User: The target is a response regulator from a Bacillus two-component system, or possibly one domain of it. Where on it does this 68-residue minibinder sit?

Target sequence: MNPNYPKIKRVMNIDRQIIDDDQEILNFFKKISNEISQARFDLITSKISDLISHLESTQEVDLVIIDVNMPQNNGFDVAEYINIHYPFTSIIFMSYLPDYALDGYKYYPMDFMVKPVNLLRLKSTVSLVNNHKSRRKKKISISSNGKIHLIDIESILYIEKVGRKSCINLENGRIIECNQGLTILEEMLKDSNFFRSHQSFLVPLDKIEEVIQDTYMKSYNLKIKDCPKTINVSRSKYRELKEQLTFIF

Starting design: MILKFEILGKRFEFDVPEKVYEKLKELVDEAVEKFDNGKDVTERDYIRLRYLVEVLQIESGQDEEVDL

Co-folded model of the target and the binder:
Amino acid sequence: MNPNYPKIKRVMNIDRQIIDDDQEILNFFKKISNEISQARFDLITSKISDLISHLESTQEVDLVIIDVNMPQNNGFDVAEYINIHYPFTSIIFMSYLPDYALDGYKYYPMDFMVKPVNLLRLKSTVSLVNNHKSRRKKKISISSNGKIHLIDIESILYIEKVGRKSCINLENGRIIECNQGLTILEEMLKDSNFFRSHQSFLVPLDKIEEVIQDTYMKSYNLKIKDCPKTINVSRSKYRELKEQLTFIF
Amino acid sequence: MILKFEILGKRFEFDVPEKVYEKLKELVDEAVEKFDNGKDVTERDYIRLRYLVEVLQIESGQDEEVDL
Repeated sequence: MNPNYPKIKRVMNIDRQIIDDDQEILNFFKKISNEISQARFDLITSKISDLISHLESTQEVDLVIIDVNMPQNNGFDVAEYINIHYPFTSIIFMSYLPDYALDGYKYYPMDFMVKPVNLLRLKSTVSLVNNHKSRRKKKISISSNGKIHLIDIESILYIEKVGRKSCINLENGRIIECNQGLTILEEMLKDSNFFRSHQSFLVPLDKIEEVIQDTYMKSYNLKIKDCPKTINVSRSKYRELKEQLTFIF
Repeated sequence: MILKFEILGKRFEFDVPEKVYEKLKELVDEAVEKFDNGKDVTERDYIRLRYLVEVLQIESGQDEEVDL
């Protein structure tokens, strides 16, 4: 039986100067991992290197709890790293000092908790993380012109490389330019049924309306639903396209 | 120092330390402008607002939960 709740993985970064506090915090989280049915703690550590290694080996970390009280390590730097590389991972800051809450604002945290951590508060915030994940439409995060764009993947009609930039064409006629290449965008969209039809095009398979063959030019093009632009399919990719379309060919 | 604002039809008042007043006012003004404009307001914007209110509660010493 599959539980309806997504897995939540927690990682803590604990200040070395608070070894006794670290043990109490570690014991607290070990104890509560048995009491919160919606969460599993895969990693409880005081070392940033352990956190980074875990994040790199696992792509489904839902939550990282970061202790910001570290004279030798900056928990906000960890939060920035997570926001850049794992934008759908929720962040909770934890501190003995409430003064860090304001500094944390720019890192888009879900919550800030003053130690000693209140179990009821933590359970409530974990529930918000689970609800947020359950109701989140699948989105991709694109950095462009100093802004972060959260784009609904279902709104993407096609992606085209134009010069040095990738242009993400959306259903509402909006176009978002980014400096990331199509290969990177293809990797980001690998679980979303996108197909690299051409070195210049990346298209969602579920929006292809027709495959058009030009018998004179011996070429293939795609018609996208509600989109006037036709999209090239390179000859080398046509067989792969037919195999991925569940219908007919 | 008293920081007053209205957002999402609700009025807020927080007595915050002078040392952080100008920074908090800047953040609140940005949030008010984002929500007053109403364009492109996302779930992430609501999460940021909830966190900002938490910061205001911490800086003012209020323990009351604010429902947004």

Expert: The site centres on a helical stretch of the target carrying P98, A101, L102, G104 and Y105, followed by Y108, P109, M110, D111 and F112, with R121 nearby. The binder's second helix makes most of the contacts, while its first helix rests against the target's L102 and Y105. All structures here are computed, and each change in binding comes from how a prediction model rates the variant's interface, not from a measurement.

User: What does the swap L52M do in the first trial?

Expert: Its predicted effect is negative. The binder's L52, on the second helix, lies against the target's Y105. With methionine there, the model finds no reliable placement for the binder. A branched leucine may support that aromatic ring better than a longer, more flexible side chain does. The starting sequence remains the working design.

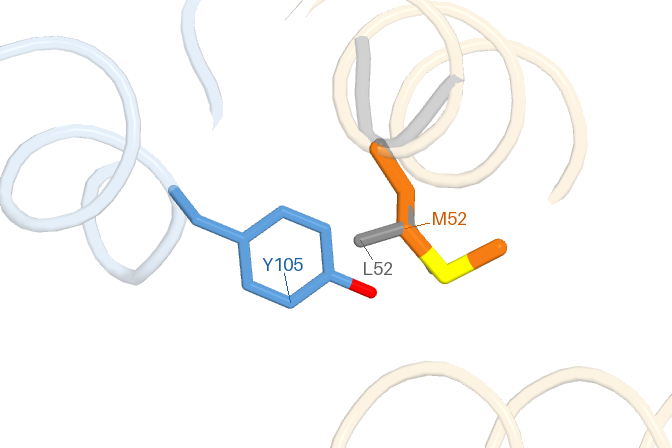
L52M beside the target's Y105, with the old side chain in gray, the new one in orange and target residues in blue. Each close-up shows one of several predicted models, with close polar atoms joined by dashes; the discussion ignores those that don't recur across predictions.

User: How about R48Q+Y51V+V55T?

Expert: That is a much poorer predicted binder, and its position on the target is uncertain. All these swaps fall on the second helix. The binder's R48 touches the target's Y105 and Y108, and its V55 meets A101 and L102. Its Y51 hydrogen-bonds to the target's A101 backbone and nestles among A101, G104, Y105, P109, D111 and F112. Valine cannot match that reach, and threonine brings a hydroxyl to a nonpolar patch. Either could hurt, but this trial cannot separate the swaps.

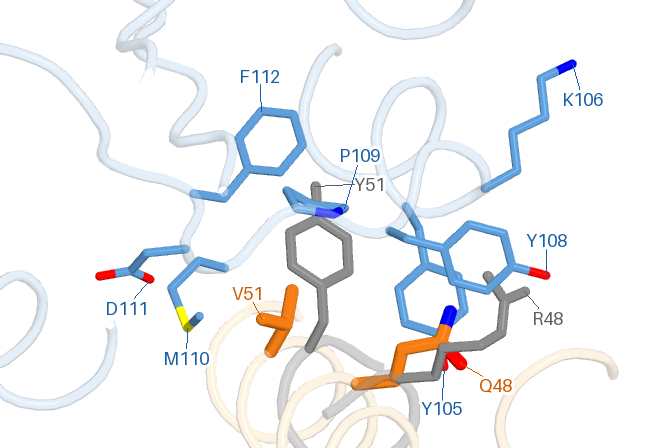
Y51V and R48Q, with target residues including Y105, Y108, P109 and F112.

User: And R48Q alone?

Expert: The predicted effect is positive, so this becomes the working design. Like arginine, the binder's Q48 hydrogen-bonds to the backbone of the target's Y105 and lies against Y105 and Y108. Those unchanged contacts don't explain the gain, though a shorter, neutral donor may do the same job at less cost. The result also points to Y51V, V55T or both as the trouble in the previous trial.

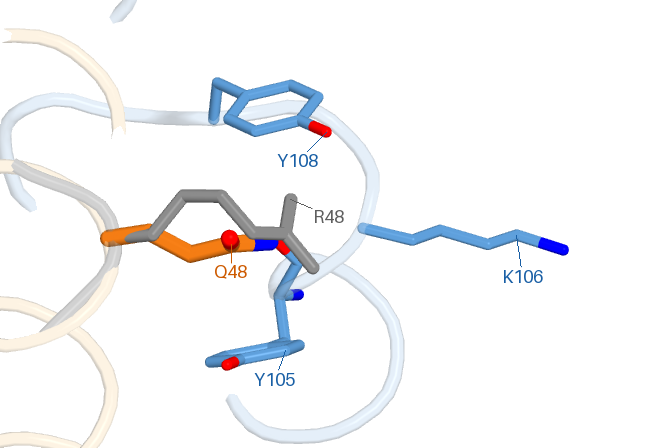
R48Q near the target's Y105, K106 and Y108.

User: What happens with D40G?

Expert: The predicted effect is about neutral. Binder position 40 is in a loop and makes no lasting contact with the target as either aspartate or glycine, so there is little at the interface to gain or lose. The working design keeps D40.

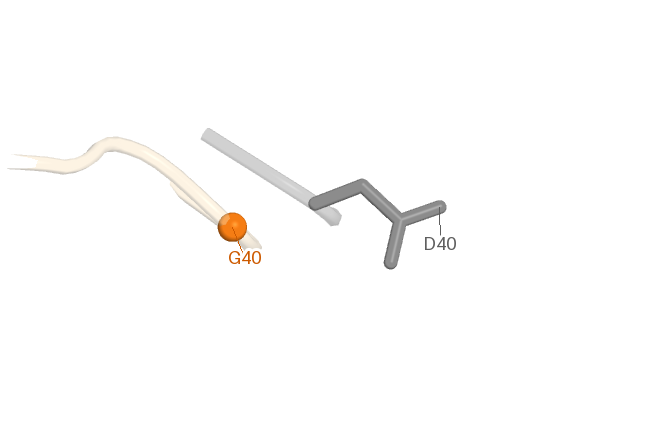
D40G, with no target residue near enough to be drawn.

User: What comes of L8P+L24R+R44H?

Expert: A strongly negative predicted effect, with no dependable binding arrangement. In the working design, the binder's L8 is a loop residue without a steady partner on the target. Its L24, on the first helix, touches the target's L102, and its R44, on the second, hydrogen-bonds to N83 and leans on Y108. Arginine at 24 puts a charge into a hydrophobic contact, histidine at 44 has less reach, and proline constrains the loop. Any of these might contribute.

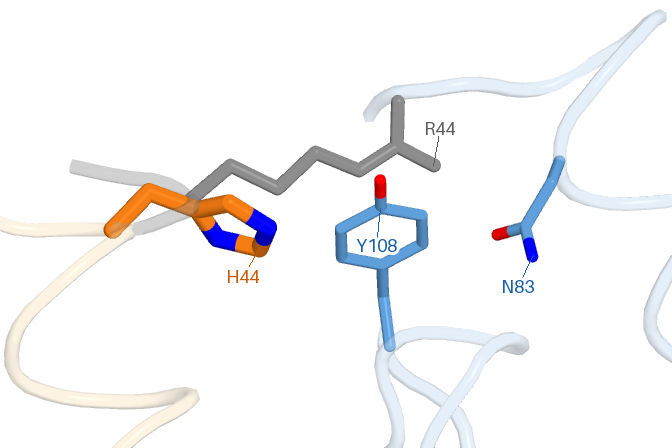
R44H alongside the target's N83 and Y108.

User: What if the only swap is L24F?

Expert: The variant is a far poorer predicted binder, and the model cannot place it with confidence. Phenylalanine is hydrophobic, like the leucine that meets the target's L102, but it is larger and flat. I infer that being nonpolar is not enough here and that shape matters too.

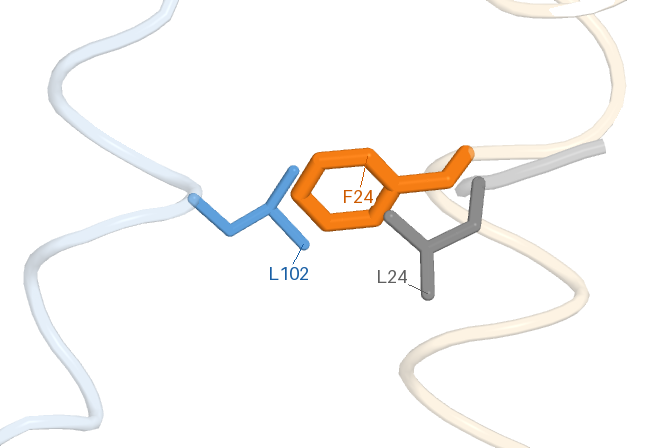
L24F next to the target's L102.

User: How does R50L+Y51F+L68G fare?

Expert: Its predicted effect is heavily negative, and no trustworthy pose emerges. The binder's R50, on the second helix, hydrogen-bonds to the backbone of the target's M110 and touches F249. Leucine cannot make that bond, and phenylalanine at 51 lacks the hydroxyl that tyrosine can offer the A101 backbone. The binder's terminal L68 has no steady target contact. Losing the backbone bonds is a plausible cause, although no swap is isolated.

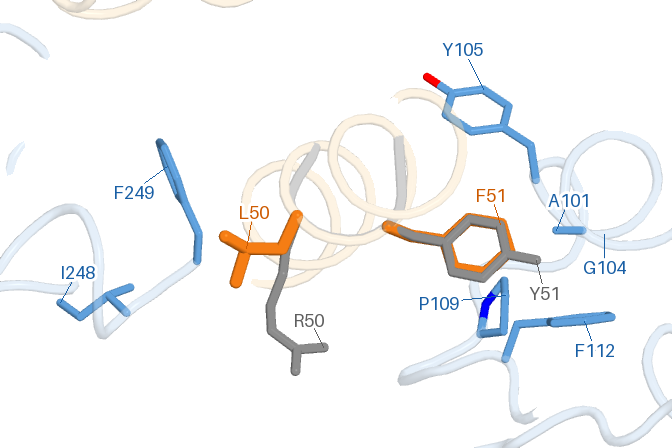
Y51F and R50L, with target residues including A101, Y105, F112 and F249.

User: What about L27Y+L49T+Y51M?

Expert: This is a much poorer predicted binder. Methionine at binder position 51 still touches the target's Y105, D111 and F112, but loses the A101 hydrogen bond and the packing against A101, G104 and P109. On the first helix, the binder's Y27 reaches L102 as well as the Y105 that leucine touched. Position 49 stays off the interface.

The binder also shifts. Its K23 gains a salt bridge to the target's D103, and its R44 bonds to the Y108 backbone, while its E43 loses a hydrogen bond to H132. The new contacts apparently fail to compensate, with the loss of Y51 a likely but unproven culprit.

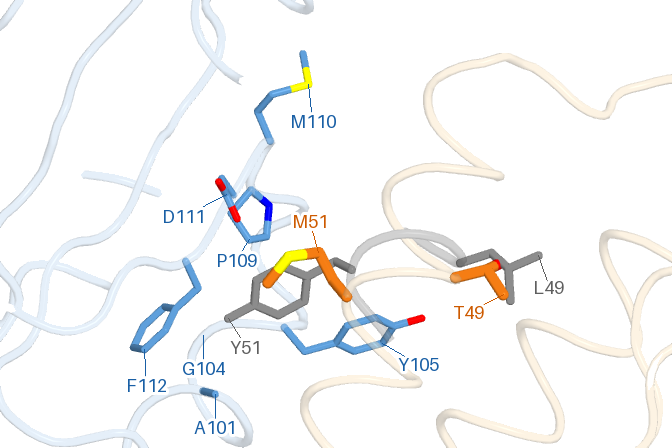
Y51M and L49T, with target residues including A101, Y105, D111 and F112.

User: What does E43D do?

Expert: Predicted binding is essentially unchanged. The binder's E43, on the second helix, rests against the target's H132 and hydrogen-bonds to it. The shorter aspartate only grazes H132 and R135, and the binder's R50 now sits near the like-charged R121 of the target. Since these changes barely register, the H132 bond seems dispensable. E43 stays in the working design.

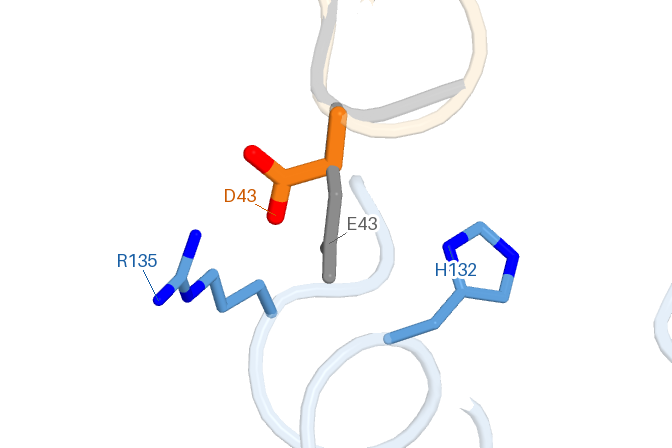
E43D near the target's H132 and R135.

User: And K10N+R50Y+V55F?

Expert: The predicted effect is sharply negative, leaving the binder without a well-defined position. Its K10 is on a strand and has no regular target contact. Tyrosine at 50 replaces the arginine that bonds to the target's M110 backbone, while phenylalanine at 55 puts a large ring where valine fits against A101 and L102. A lost bond and crowding are both reasonable guesses.

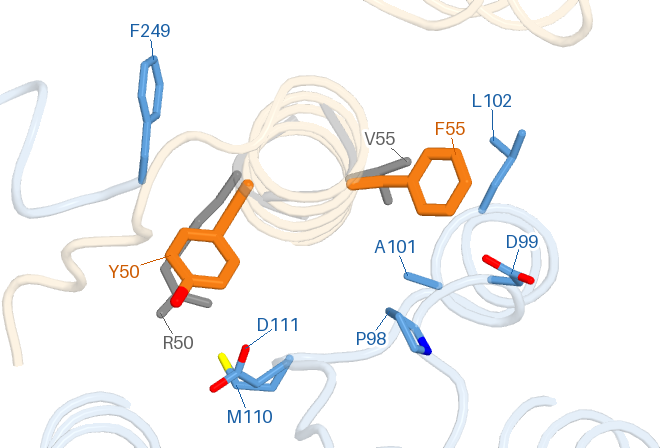
V55F and R50Y, with target residues including A101, L102, M110 and F249.

User: What does R50F do by itself?

Expert: It makes a poorer predicted binder. Phenylalanine keeps no steady contact with the target, so both the M110 backbone bond and the contact with F249 disappear. Arginine's long, hydrogen-bonding side chain seems useful here, which also fits the results for the combinations containing R50L and R50Y.

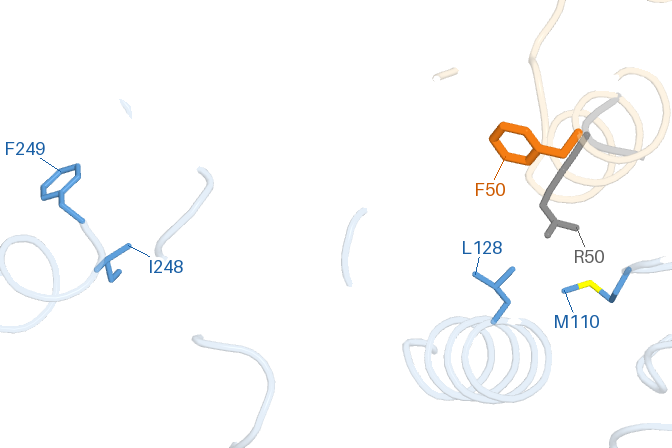
R50F with the target's M110, L128, I248 and F249.

User: How does L24Q turn out?

Expert: The predicted effect is very negative, and the model settles on no reliable pose. Glutamine puts a polar amide where the binder's leucine meets the target's L102. Together with L24F and the combination containing L24R, this suggests a need for both leucine's shape and its hydrophobicity, whether for that contact or for the binder's own packing.

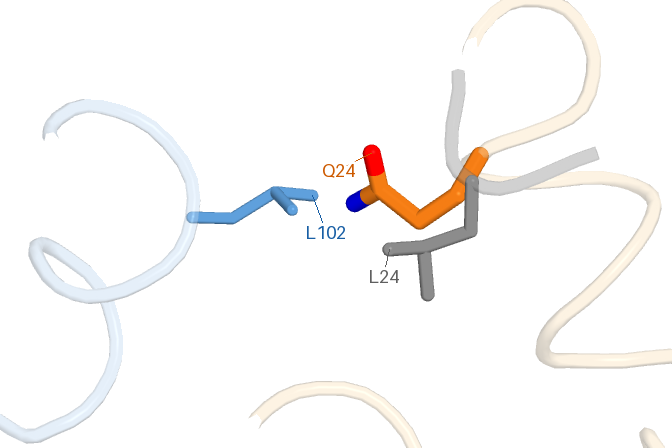
L24Q beside the target's L102.

User: What about L8F+K23F+E54F?

Expert: A far poorer predicted binder results, with its placement unresolved. The binder's L8 has no steady target contact, and its K23, on the first helix, lies against the target's L102. Its E54, on the second helix, forms a salt bridge with R121 but also sits near the target's negatively charged D111. Phenylalanine removes both the attraction and the repulsion while adding bulk. The new rings may crowd the interface or disturb the fold, but none can be singled out.

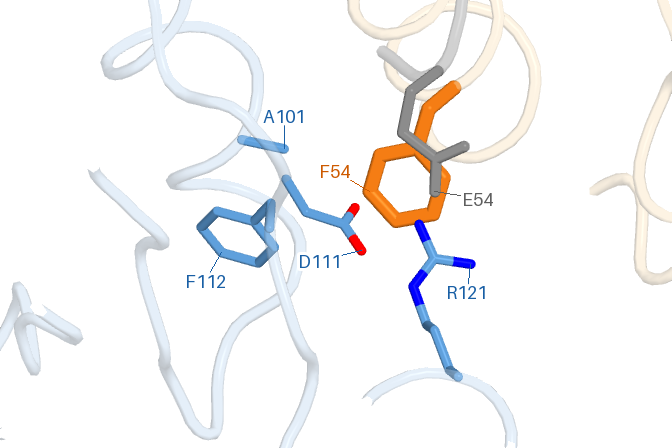
E54F among the target's A101, D111, F112 and R121.

User: And K23P+D36E+E54V?

Expert: This is a much better predicted binder, and it becomes the working design. The binder's V54 only brushes the target's D111, F112 and R121, giving up the salt bridge along with the like-charge contact. Its P23 scarcely reaches L102, and position 36, on the first helix, remains off the interface. Elsewhere, the binder's I58 gains packing against F112, and its V20 loses touch with L102.

A small, neutral residue at 54 may relieve repulsion from D111 and let the second helix settle toward F112. Proline could also reshape the first helix, so the credit belongs to the set.

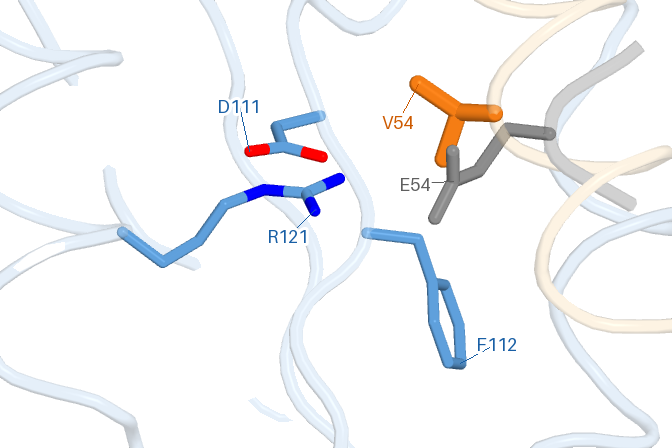
E54V near the target's D111, F112 and R121.

User: What does E43Y+Q48V+E65Q do?

Expert: Its predicted effect is strongly negative. In the working design, the binder's E43 hydrogen-bonds to the target's H132 and forms a salt bridge with R136, whereas tyrosine merely rests against H132 and R135. Valine at 48 still touches Y105 and Y108 but loses the bond to the Y105 backbone. In the binder's tail loop, Q65 touches R121 in place of E65's hydrogen bond to S124. The binder's V20 regains contact with L102, but the combined loss of polar contacts probably outweighs that.

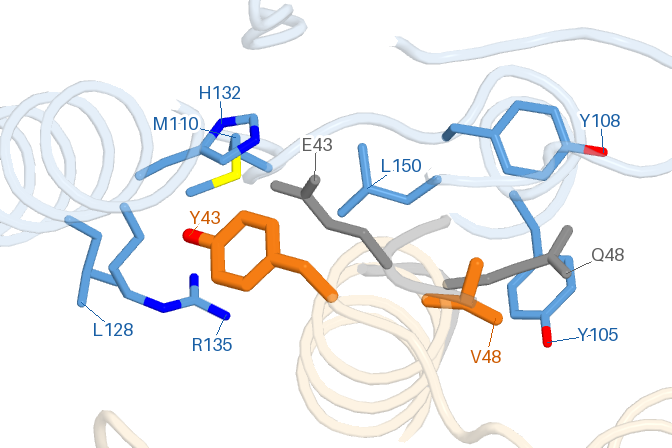
E43Y and Q48V, with target residues including Y105, Y108, H132 and R135.

User: Which design comes out best overall?

Expert: The one carrying K23P+D36E+R48Q+E54V. It is a far better predicted binder than the starting design, and its interface is modelled with confidence.

Final design: MILKFEILGKRFEFDVPEKVYEPLKELVDEAVEKFENGKDVTERDYIQLRYLVVVLQIESGQDEEVDL

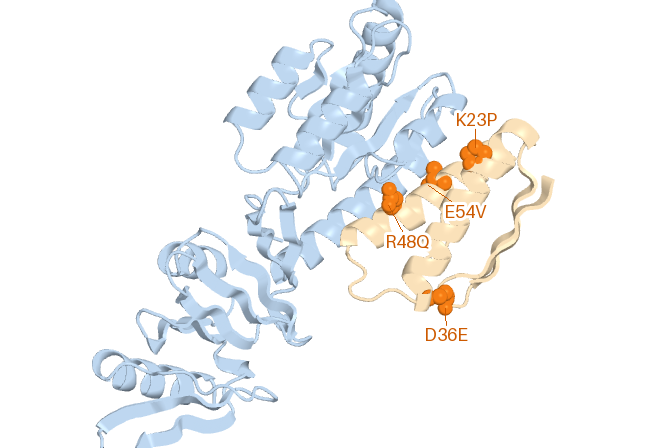
The whole final complex, with the target in pale blue, the binder in pale orange and the side chains that differ from the start as orange spheres.

User: So what does this target want from a binder?

Expert: The predictions favor a helix that pairs close packing with hydrogen bonds to the target's backbone. On the binder, that means tyrosine at 51 bonding to A101, glutamine at 48 bonding to Y105, and arginine at 50 bonding to M110. The case for Y51 rests on its contacts and on combined swaps, while positions 48 and 50 also have single swaps behind them.

Around these, the predictions favor leucine at binder positions 24 and 52. The best design also keeps V55 against the target's A101 and L102, and I58 against P98 and F112. Small, neutral V54 appears to suit the spot near D111, though only as part of a set. Position 40 tolerates glycine, and 43 accepts either acidic residue.

The predictions argue against aromatic or polar replacements for the binder's L24, methionine at 52 and phenylalanine at 50. Less certainly, they discourage bulky rings at 54 and 55, and combinations that give up the backbone bonds made from 48 and 51.